# Substitutions in a minibinder against a Burkholderiales SMI1/KNR4 family protein

Target, an SMI1/KNR4 family protein from Burkholderiales: MRARPILEHCAVPSEREVHTLEEAAGCSLPSDMRAWLAIVGFCNVDDDLSFRPEWFRRIDQGQLKGALLFAQDTLGNFYGHVPADGSIVFFSRAEPAFAVLASSFRDFLECLESRQFKVMEWVESLTLAPYDWQAD

Starting minibinder, 77 residues: SSEDLEFVIRLMIRLLRRYPGDEIYRDLLFLFEELRENGVKSPEEAWKKFKRRFSGSKNYKKAKRIFERFRRALEVL

Structure prediction before any mutation:
């Protein structure tokens, strides 16, 4: 059986739902991220990357404090947006470790697309840096 | 902007390519590839080309629903 097409299955959030999410997170979403949600909604991309409203929370401690998390992979690691420079990071809370994936959300999507949405293979190729809980 | 239009067109192409056996997705993919190759300059021009390709198609309503996601993304940007 074929997987259902992403452009038909996932609910696209209303403007009100986006505003509610921004209020809860305490920050605005980047416009390219809002454009992405307008296309695909809150859904899993492939089987590996989950975009859900409950992921949209800010890191509360350490080197990336204030970064807006927006997705989680199948190993429970997170993907976040750094407001200061727009970069996209991979964050493993348990290890703890991180890596910079892209210079913007748009660039993140382009990188992901060039890798056929195989986020786990991308992350496996990264050199991770230790996460400093005391650097905030 | 022209940069925003190009971004969303490329994004649609990548997403549509993931379902190559779907007739509607394949037809839409041909449209978005044409938009990219011809350097389409506005959402209105893109809409005109959509209507020309899908006018009279049994799949018009579903294809339009998918095309509207492209338009809404541009409105956000």
């Amino acid at each position: 059986m074929r997987a259902r097409p992403i452009l038909e299955h996932c609910a696209v959030p209303s403007e009100r739902e986006v505003h509610t999410l921004e209020e809860a997170a305490g920050c605005s979403l980047p416009s390219d991220m809002r454009a992405w949600l307008a296309i695909v909604g809150f859904c899993n991309v492939d089987d590996d990357l989950s975009f859900r409203p409950e992921w949209f929370r800010r890191i509360d401690q350490g080197q990336l404090k204030g970064a807006l998390l927006f997705a989680q992979d199948t190993l429970g690691n997170f993907y976040g947006h750094v407001p200061a420079d727009g970069s996209i990071v991979f964050f493993s809370r348990a290890e703890p470790a991180f890596a910079v994936l892209a210079s913007s959300f748009r660039d993140f999507l382009e990188c992901l697309e060039s890798r056929q949405f195989k986020v786990m293979e991308w992350v496996e190729s990264l050199t991770l840096a230790p996460y400093d809980w005391q650097a905030d | 902007s022209s940069e925003d239009l190009e971004f969303v067109i490329r994004l649609m192409i990548r997403l549509l390519r993931r379902y190559p056996g779907d007739e509607i997705y394949r037809d839409l993919l041909f449209l978005f590839e044409e938009l990219r190759e011809n350097g389409v300059k506005s959402p209105e021009e893109a809409w005109k080309k959509f209507k020309r390709r899908f006018s009279g198609s049994k799949n018009y309503k579903k294809a339009k629903r998918i095309f509207e996601r492209f338009r809404r993304a541009l409105e956000v940007l």

The site on the target comprised an N-terminal loop (R4 to L7), a helical stretch from S31 to V40, and a second helical surface from R106 to E113, with F117 in the adjoining loop. The binder approached mainly through helices 1 and 4. Each design was made from, and compared with, the best sequence so far, termed the template. All structures and effects on binding described here were computed, and none was measured.

## Helix 1 and the target's N-terminal loop

Design 1 carried F7K, R18V and Y19R, and the predicted effect was strongly negative. In the template, binder F7 had rested on target R106 and L109, binder R18 had formed a salt bridge with target D46, and binder Y19 had hydrogen-bonded to the backbone of target R4 and I6. The variant could not be placed reliably, perhaps because anchors at both ends of helix 1 changed together.

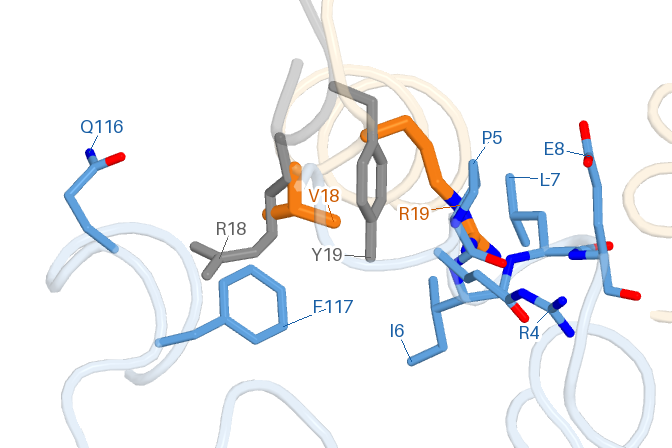
Y19R and R18V, overlaid on the earlier pose near target R4 to E8, Q116 and F117, with old side chains gray, new ones orange and target residues blue. The close-ups each come from a single predicted structure, whose polar contacts are dashed; the description keeps to bonds found in a majority of the models.

With L15Y and R18K in design 2, the modelled interface improved. The binder shifted, and position 15 exchanged target L7 for I39 while keeping V40. The lysine gave up the arginine's contacts with target D46 and F117, instead touching C10 and hydrogen-bonding to the backbone of L7. A tyrosine ring plausibly covered the nonpolar I39/V40 patch well, although neither substitution was tested alone. This design became the template.

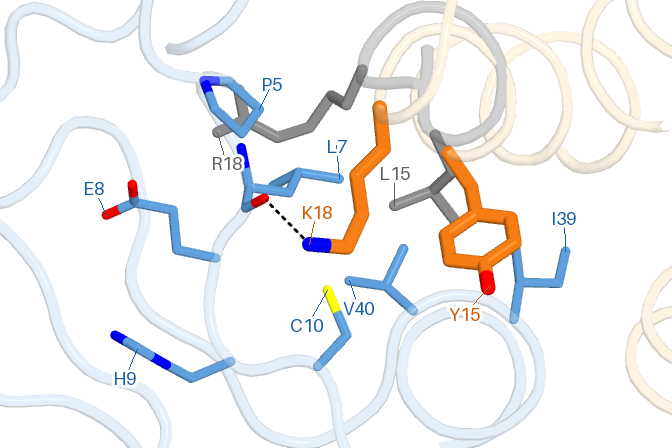
L15Y and R18K near target P5, L7 to C10, I39 and V40, with the old binder overlaid on the new pose.

## Helices 1 and 4 against the target's nonpolar and charged surfaces

Design 3, combining R14L, R69N and V76A, was superior by the score. Position 14 lost its salt bridge with target E113, but the leucine added I6 and W36 to the existing contacts with L7 and F117, suggesting that these nonpolar surroundings suited a hydrocarbon side chain. Binder N69 still touched target I39, without the arginine's hydrogen bond to its backbone, and binder A76 kept target R34 but not A35. All three substitutions were carried forward.

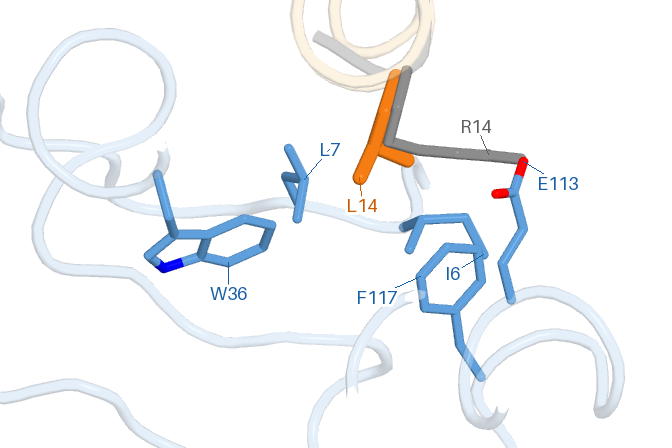
R14L among target I6, L7, W36, E113 and F117.

The set F7L, K18S and R36E in design 4 was computed to be favorable. Binder S18 left target C10 for L7 and F117 and formed a backbone-to-backbone hydrogen bond with I6, a close approach that a small side chain may have permitted. Binder L7 kept target D32 but released R106 and L109. In the shifted pose, binder R10 lay against target R106 and E110, and binder L14 against target L109, E110 and E113. Position 36 had no persistent target contact before or after. The design replaced the template.

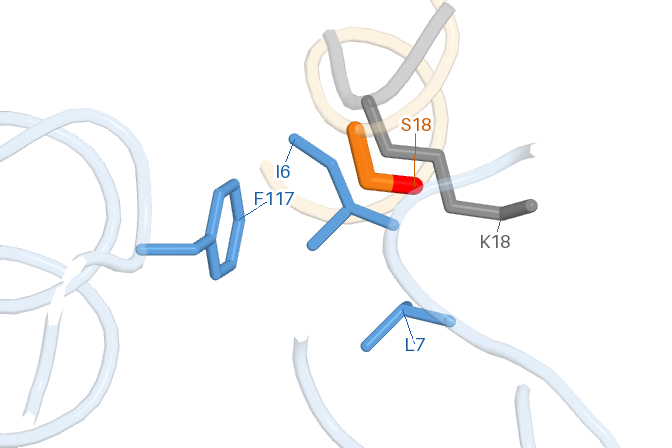
K18S beside target I6, L7 and F117, with the old binder overlaid on the new pose.

Design 5 introduced R10D and Y19P, and the modelled interface deteriorated sharply. Binder R10 had formed a salt bridge with target E110, despite the nearby positive charge of R106, whereas the short, acidic aspartate made no lasting contact. Proline only grazed target P5, where tyrosine had covered R4 and P5. The pose moved and the backbone bond of binder S18 was lost, possibly because proline constrained the neighboring chain.

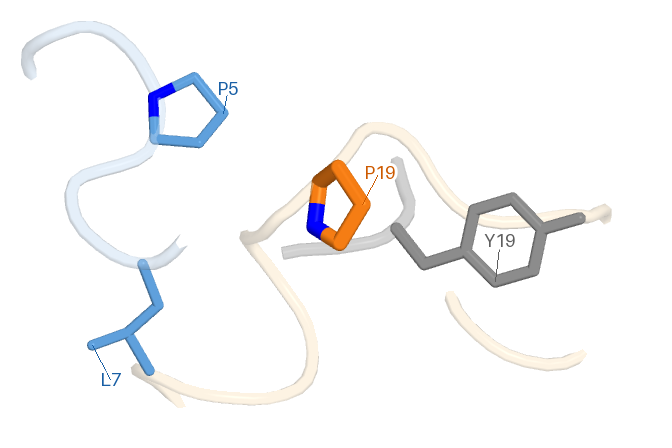
Y19P near target P5 and L7, with the old binder overlaid on the new pose.

For L7F, L14R and A76L in design 6, the predicted effect was negative. Phenylalanine regained target R106 and L109, and arginine restored the salt bridge with target E113, but the binder moved and its R10 came away from target R106 and E110. Binder L76 reached only target R34, as alanine had. The recovered contacts apparently did not compensate for those displaced.

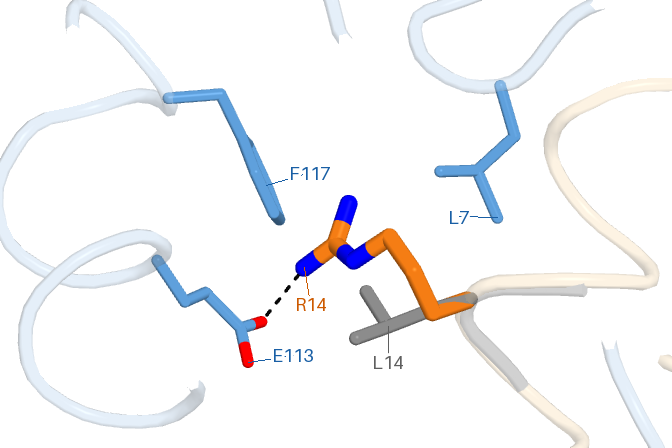
L14R with target L7, E113 and F117, with the old binder overlaid on the new pose.

Design 7 (L11F, Y19L and R72S) was far inferior by the score. Binder F11 retained the leucine's contacts with target A35, W36 and I39 and extended to D32, R106 and L109. However, binder L19 only brushed target R2 and P5, and serine lost the reach that had let binder R72 lie on target V12 and hydrogen-bond to the backbone of A38. These losses may have outweighed the added surface, or the ring may have crowded its site.

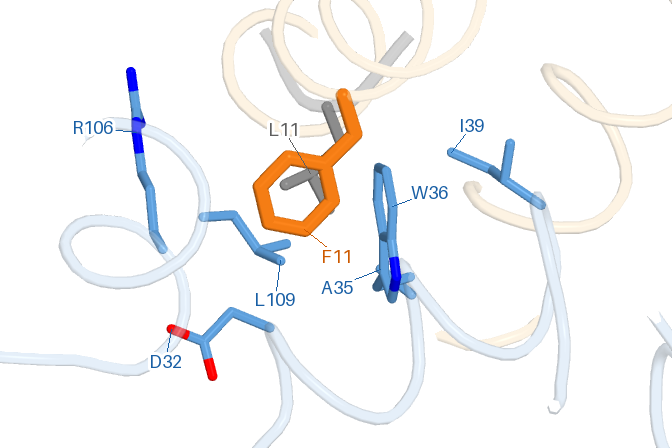
L11F among target D32, A35, W36, I39, R106 and L109.

Design 8, with L7F, R17Q and N69D, was computed to be unfavorable. Neutral glutamine lost the salt bridge between binder R17 and target E113, and binder D69 made only marginal contact with target A38 and I39, a nonpolar surface ill suited to a charge. As in design 6, binder F7 reached target R106 and L109 while the pose shifted and binder R10 withdrew, suggesting competition between the two side chains for space near R106.

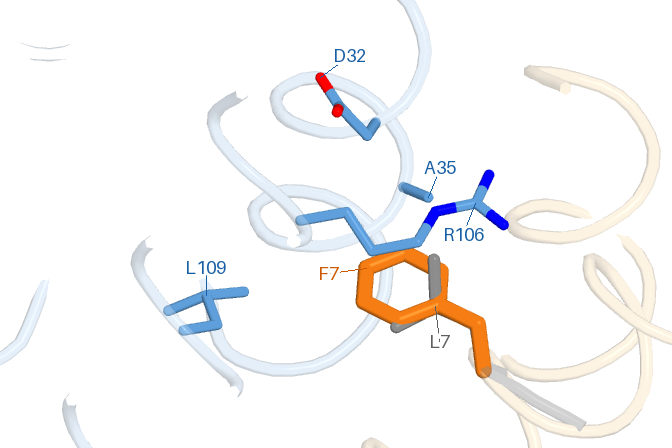
L7F near target D32, A35, R106 and L109, with the old binder overlaid on the new pose.

When design 9 restored two starting residues through S18R and N69R, the modelled interface deteriorated. Binder R69 recovered its hydrogen bond to the backbone of target I39. Binder R18 lay against target I6, L7 and F117 but lacked the backbone pairing with I6 seen with serine. That loss was the more evident explanation, although a cost at position 69 could not be excluded.

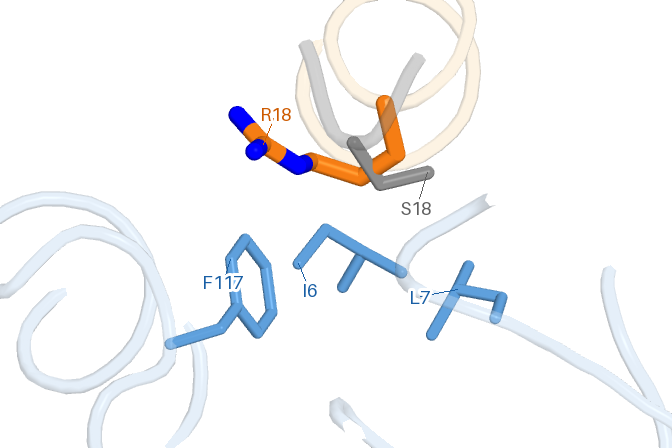
S18R beside target I6, L7 and F117.

## The central face of helix 1

The predicted effect of E6Q, L14E and Y15W in design 10 was strongly negative. In a shifted pose, binder E14 touched target F117 and abandoned L109, E110 and E113, as might be expected from repulsion between glutamates. Tryptophan kept target I39 and V40 but lost the tyrosine's contacts with L7 and W36. Position 6 lost only a faint contact with target R106.

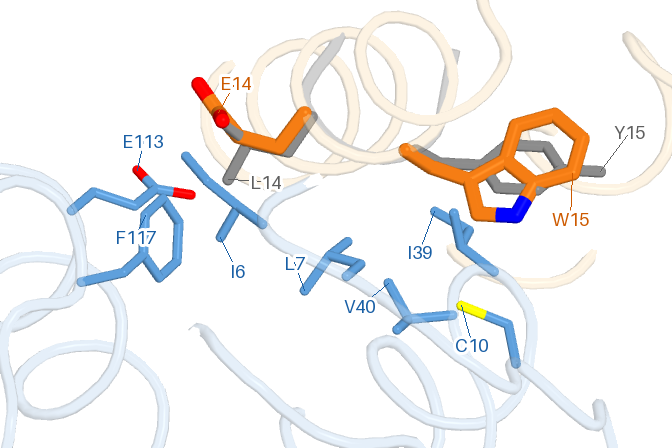
Y15W and L14E near target I6, L7, C10, I39, V40, E113 and F117, with the old binder overlaid on the new pose.

Design 11 contained L11I and D22E and was computed to be highly unfavorable. Position 22 stayed clear of the target, and isoleucine met the same target residues as leucine (A35, W36 and I39), so the direct contacts did not explain the size of the effect. Elsewhere, binder Y15 lost target W36 and binder R72 no longer packed against target A38. Isoleucine branches closer to the backbone than leucine and may have unsettled the surrounding fit.

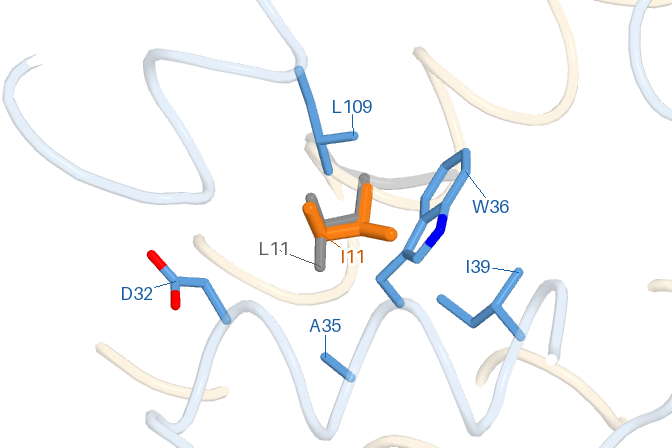
L11I among target D32, A35, W36, I39 and L109.

With V8I and L14M, design 12 was markedly inferior by the score. Position 8 remained at the fringe of target A35 and I39, while methionine kept the leucine's partners and added target W36. Packing was lost between binder R10 and target E110, binder Y15 and target L7, and binder R17 and target E113. The longer side chain may have displaced its neighbors, but the contacts gave no clear reason for so large a decline.

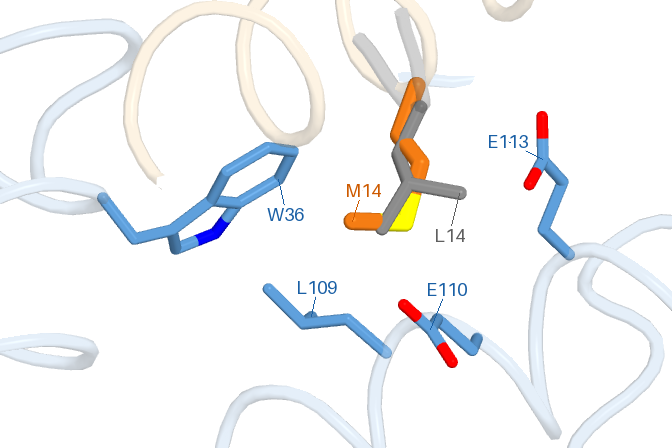
L14M against target W36, L109, E110 and E113.

## Helix 1 near target E113, and the C-terminal part of helix 4

In design 13, S18H and E75D caused the modelled interface to deteriorate severely. Histidine stayed on target L7 and F117 and gained a hydrogen bond to E113, but the backbone pairing with I6 disappeared, as it had with arginine. Binder R10 and L14 also stopped packing on target E110. Position 75 lost only a slight contact with target E15, making the bulkier residue at 18 the likelier cause.

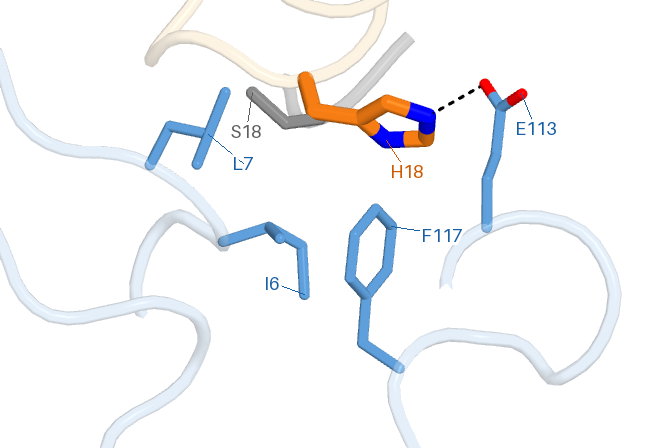
S18H near target I6, L7, E113 and F117.

Design 14 combined E6Y, M12I and R17N, with a negative predicted effect. Binder position 6 still just grazed target R106, and position 12 still met target I39. Asparagine touched target E113 but could not form the arginine's salt bridge, and binder R10 lost its packing on target R106 and E110. Together with design 8, this suggested a benefit from positive charge at 17.

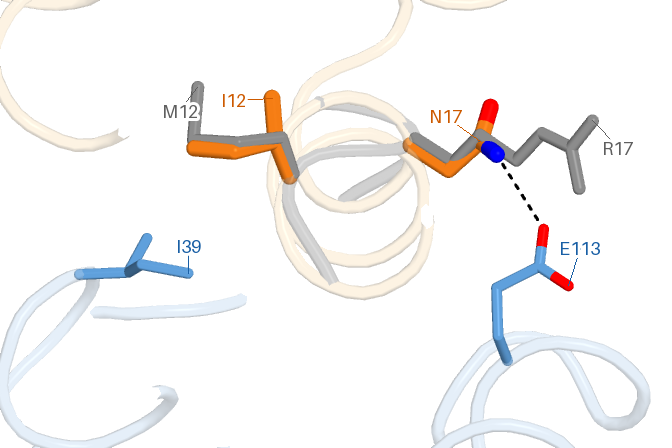
R17N and M12I with target I39 and E113.

L14Y and A73V, in design 15, were computed to be very unfavorable. Tyrosine reached target W36 and F117 and hydrogen-bonded to E113, but left E110. The binder shifted, separating its R10 from target R106 and its Y15 from target L7. Valine met target A35 and I39, just as alanine had. Added bulk at either position could have disturbed a close fit.

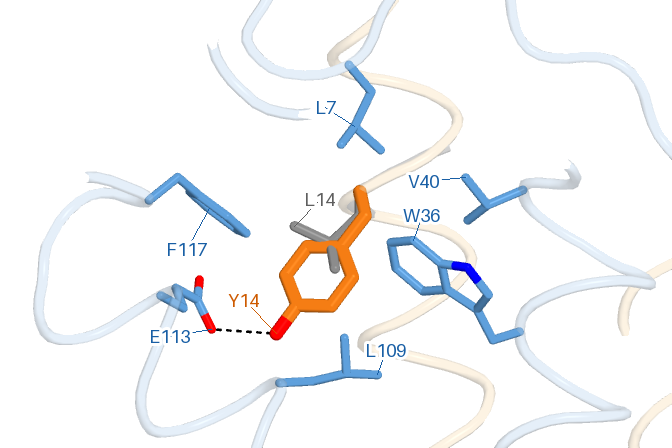
L14Y among target L7, W36, V40, L109, E113 and F117, with the old binder overlaid on the new pose.

Design 16, bearing S18P, A73R and A76E, was greatly inferior by the score. No dependable pose was obtained, so explanations rested on the template. Proline lacks an amide hydrogen and may have disrupted the backbone pairing with target I6, while arginine probably had little room where binder A73 had met target A35 and I39. The effect of glutamate beside target R34 could not be separated from these.

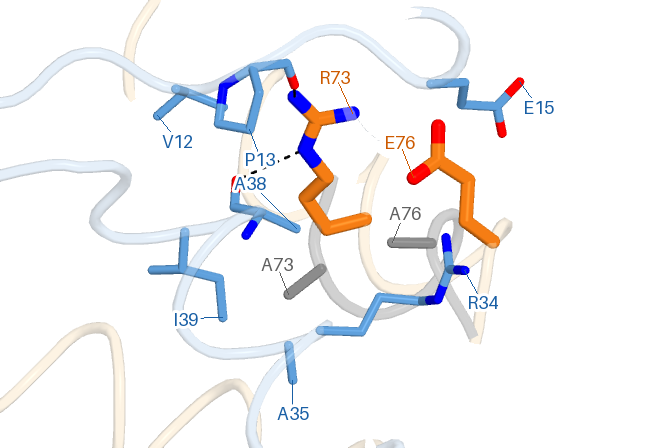
A73R and A76E near target V12, P13, E15, R34, A35, A38 and I39.

## The assembled interface

Design 4 was the best overall. It differed from the start by F7L, R14L, L15Y, R18S, R36E, R69N and V76A, and its confidently modelled interface was far superior by the score.

Final sequence: SSEDLELVIRLMILYLRSYPGDEIYRDLLFLFEELEENGVKSPEEAWKKFKRRFSGSKNYKKAKRIFENFRRALEAL

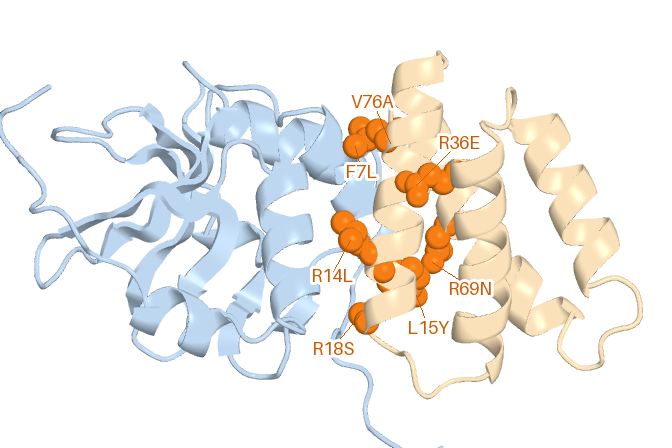
The whole final complex, with the target pale blue, the binder pale orange and side chains that differ from the start as orange spheres.

Because substitutions were always made in groups, preferences at single positions remained inferences. The predictions favored a nonpolar core on binder helix 1: leucine at 11 against target A35, W36 and I39, leucine at 14 against target L109, and tyrosine at 15 spanning target L7, W36, I39 and V40. Flanking arginines at binder positions 10 and 17 complemented target E110 and E113, and leucine rather than phenylalanine at 7 appeared to leave room for the first of these.

At the target's N-terminal loop, the models preferred a small serine at binder position 18, paired with the backbone of target I6, followed by tyrosine at 19 over target R4 and P5. On helix 4, they favored a neutral residue at 69, a long arginine at 72 reaching the backbone of target A38, and alanines at 73 and 76.

Features to avoid, according to the predictions, were acidic residues at binder positions 10 and 14, proline at 18 or 19, and larger or differently branched side chains at 11, 14, 15, 18 and 73. Additional contacts by one side chain repeatedly failed to improve the modelled interface when its neighbors lost theirs.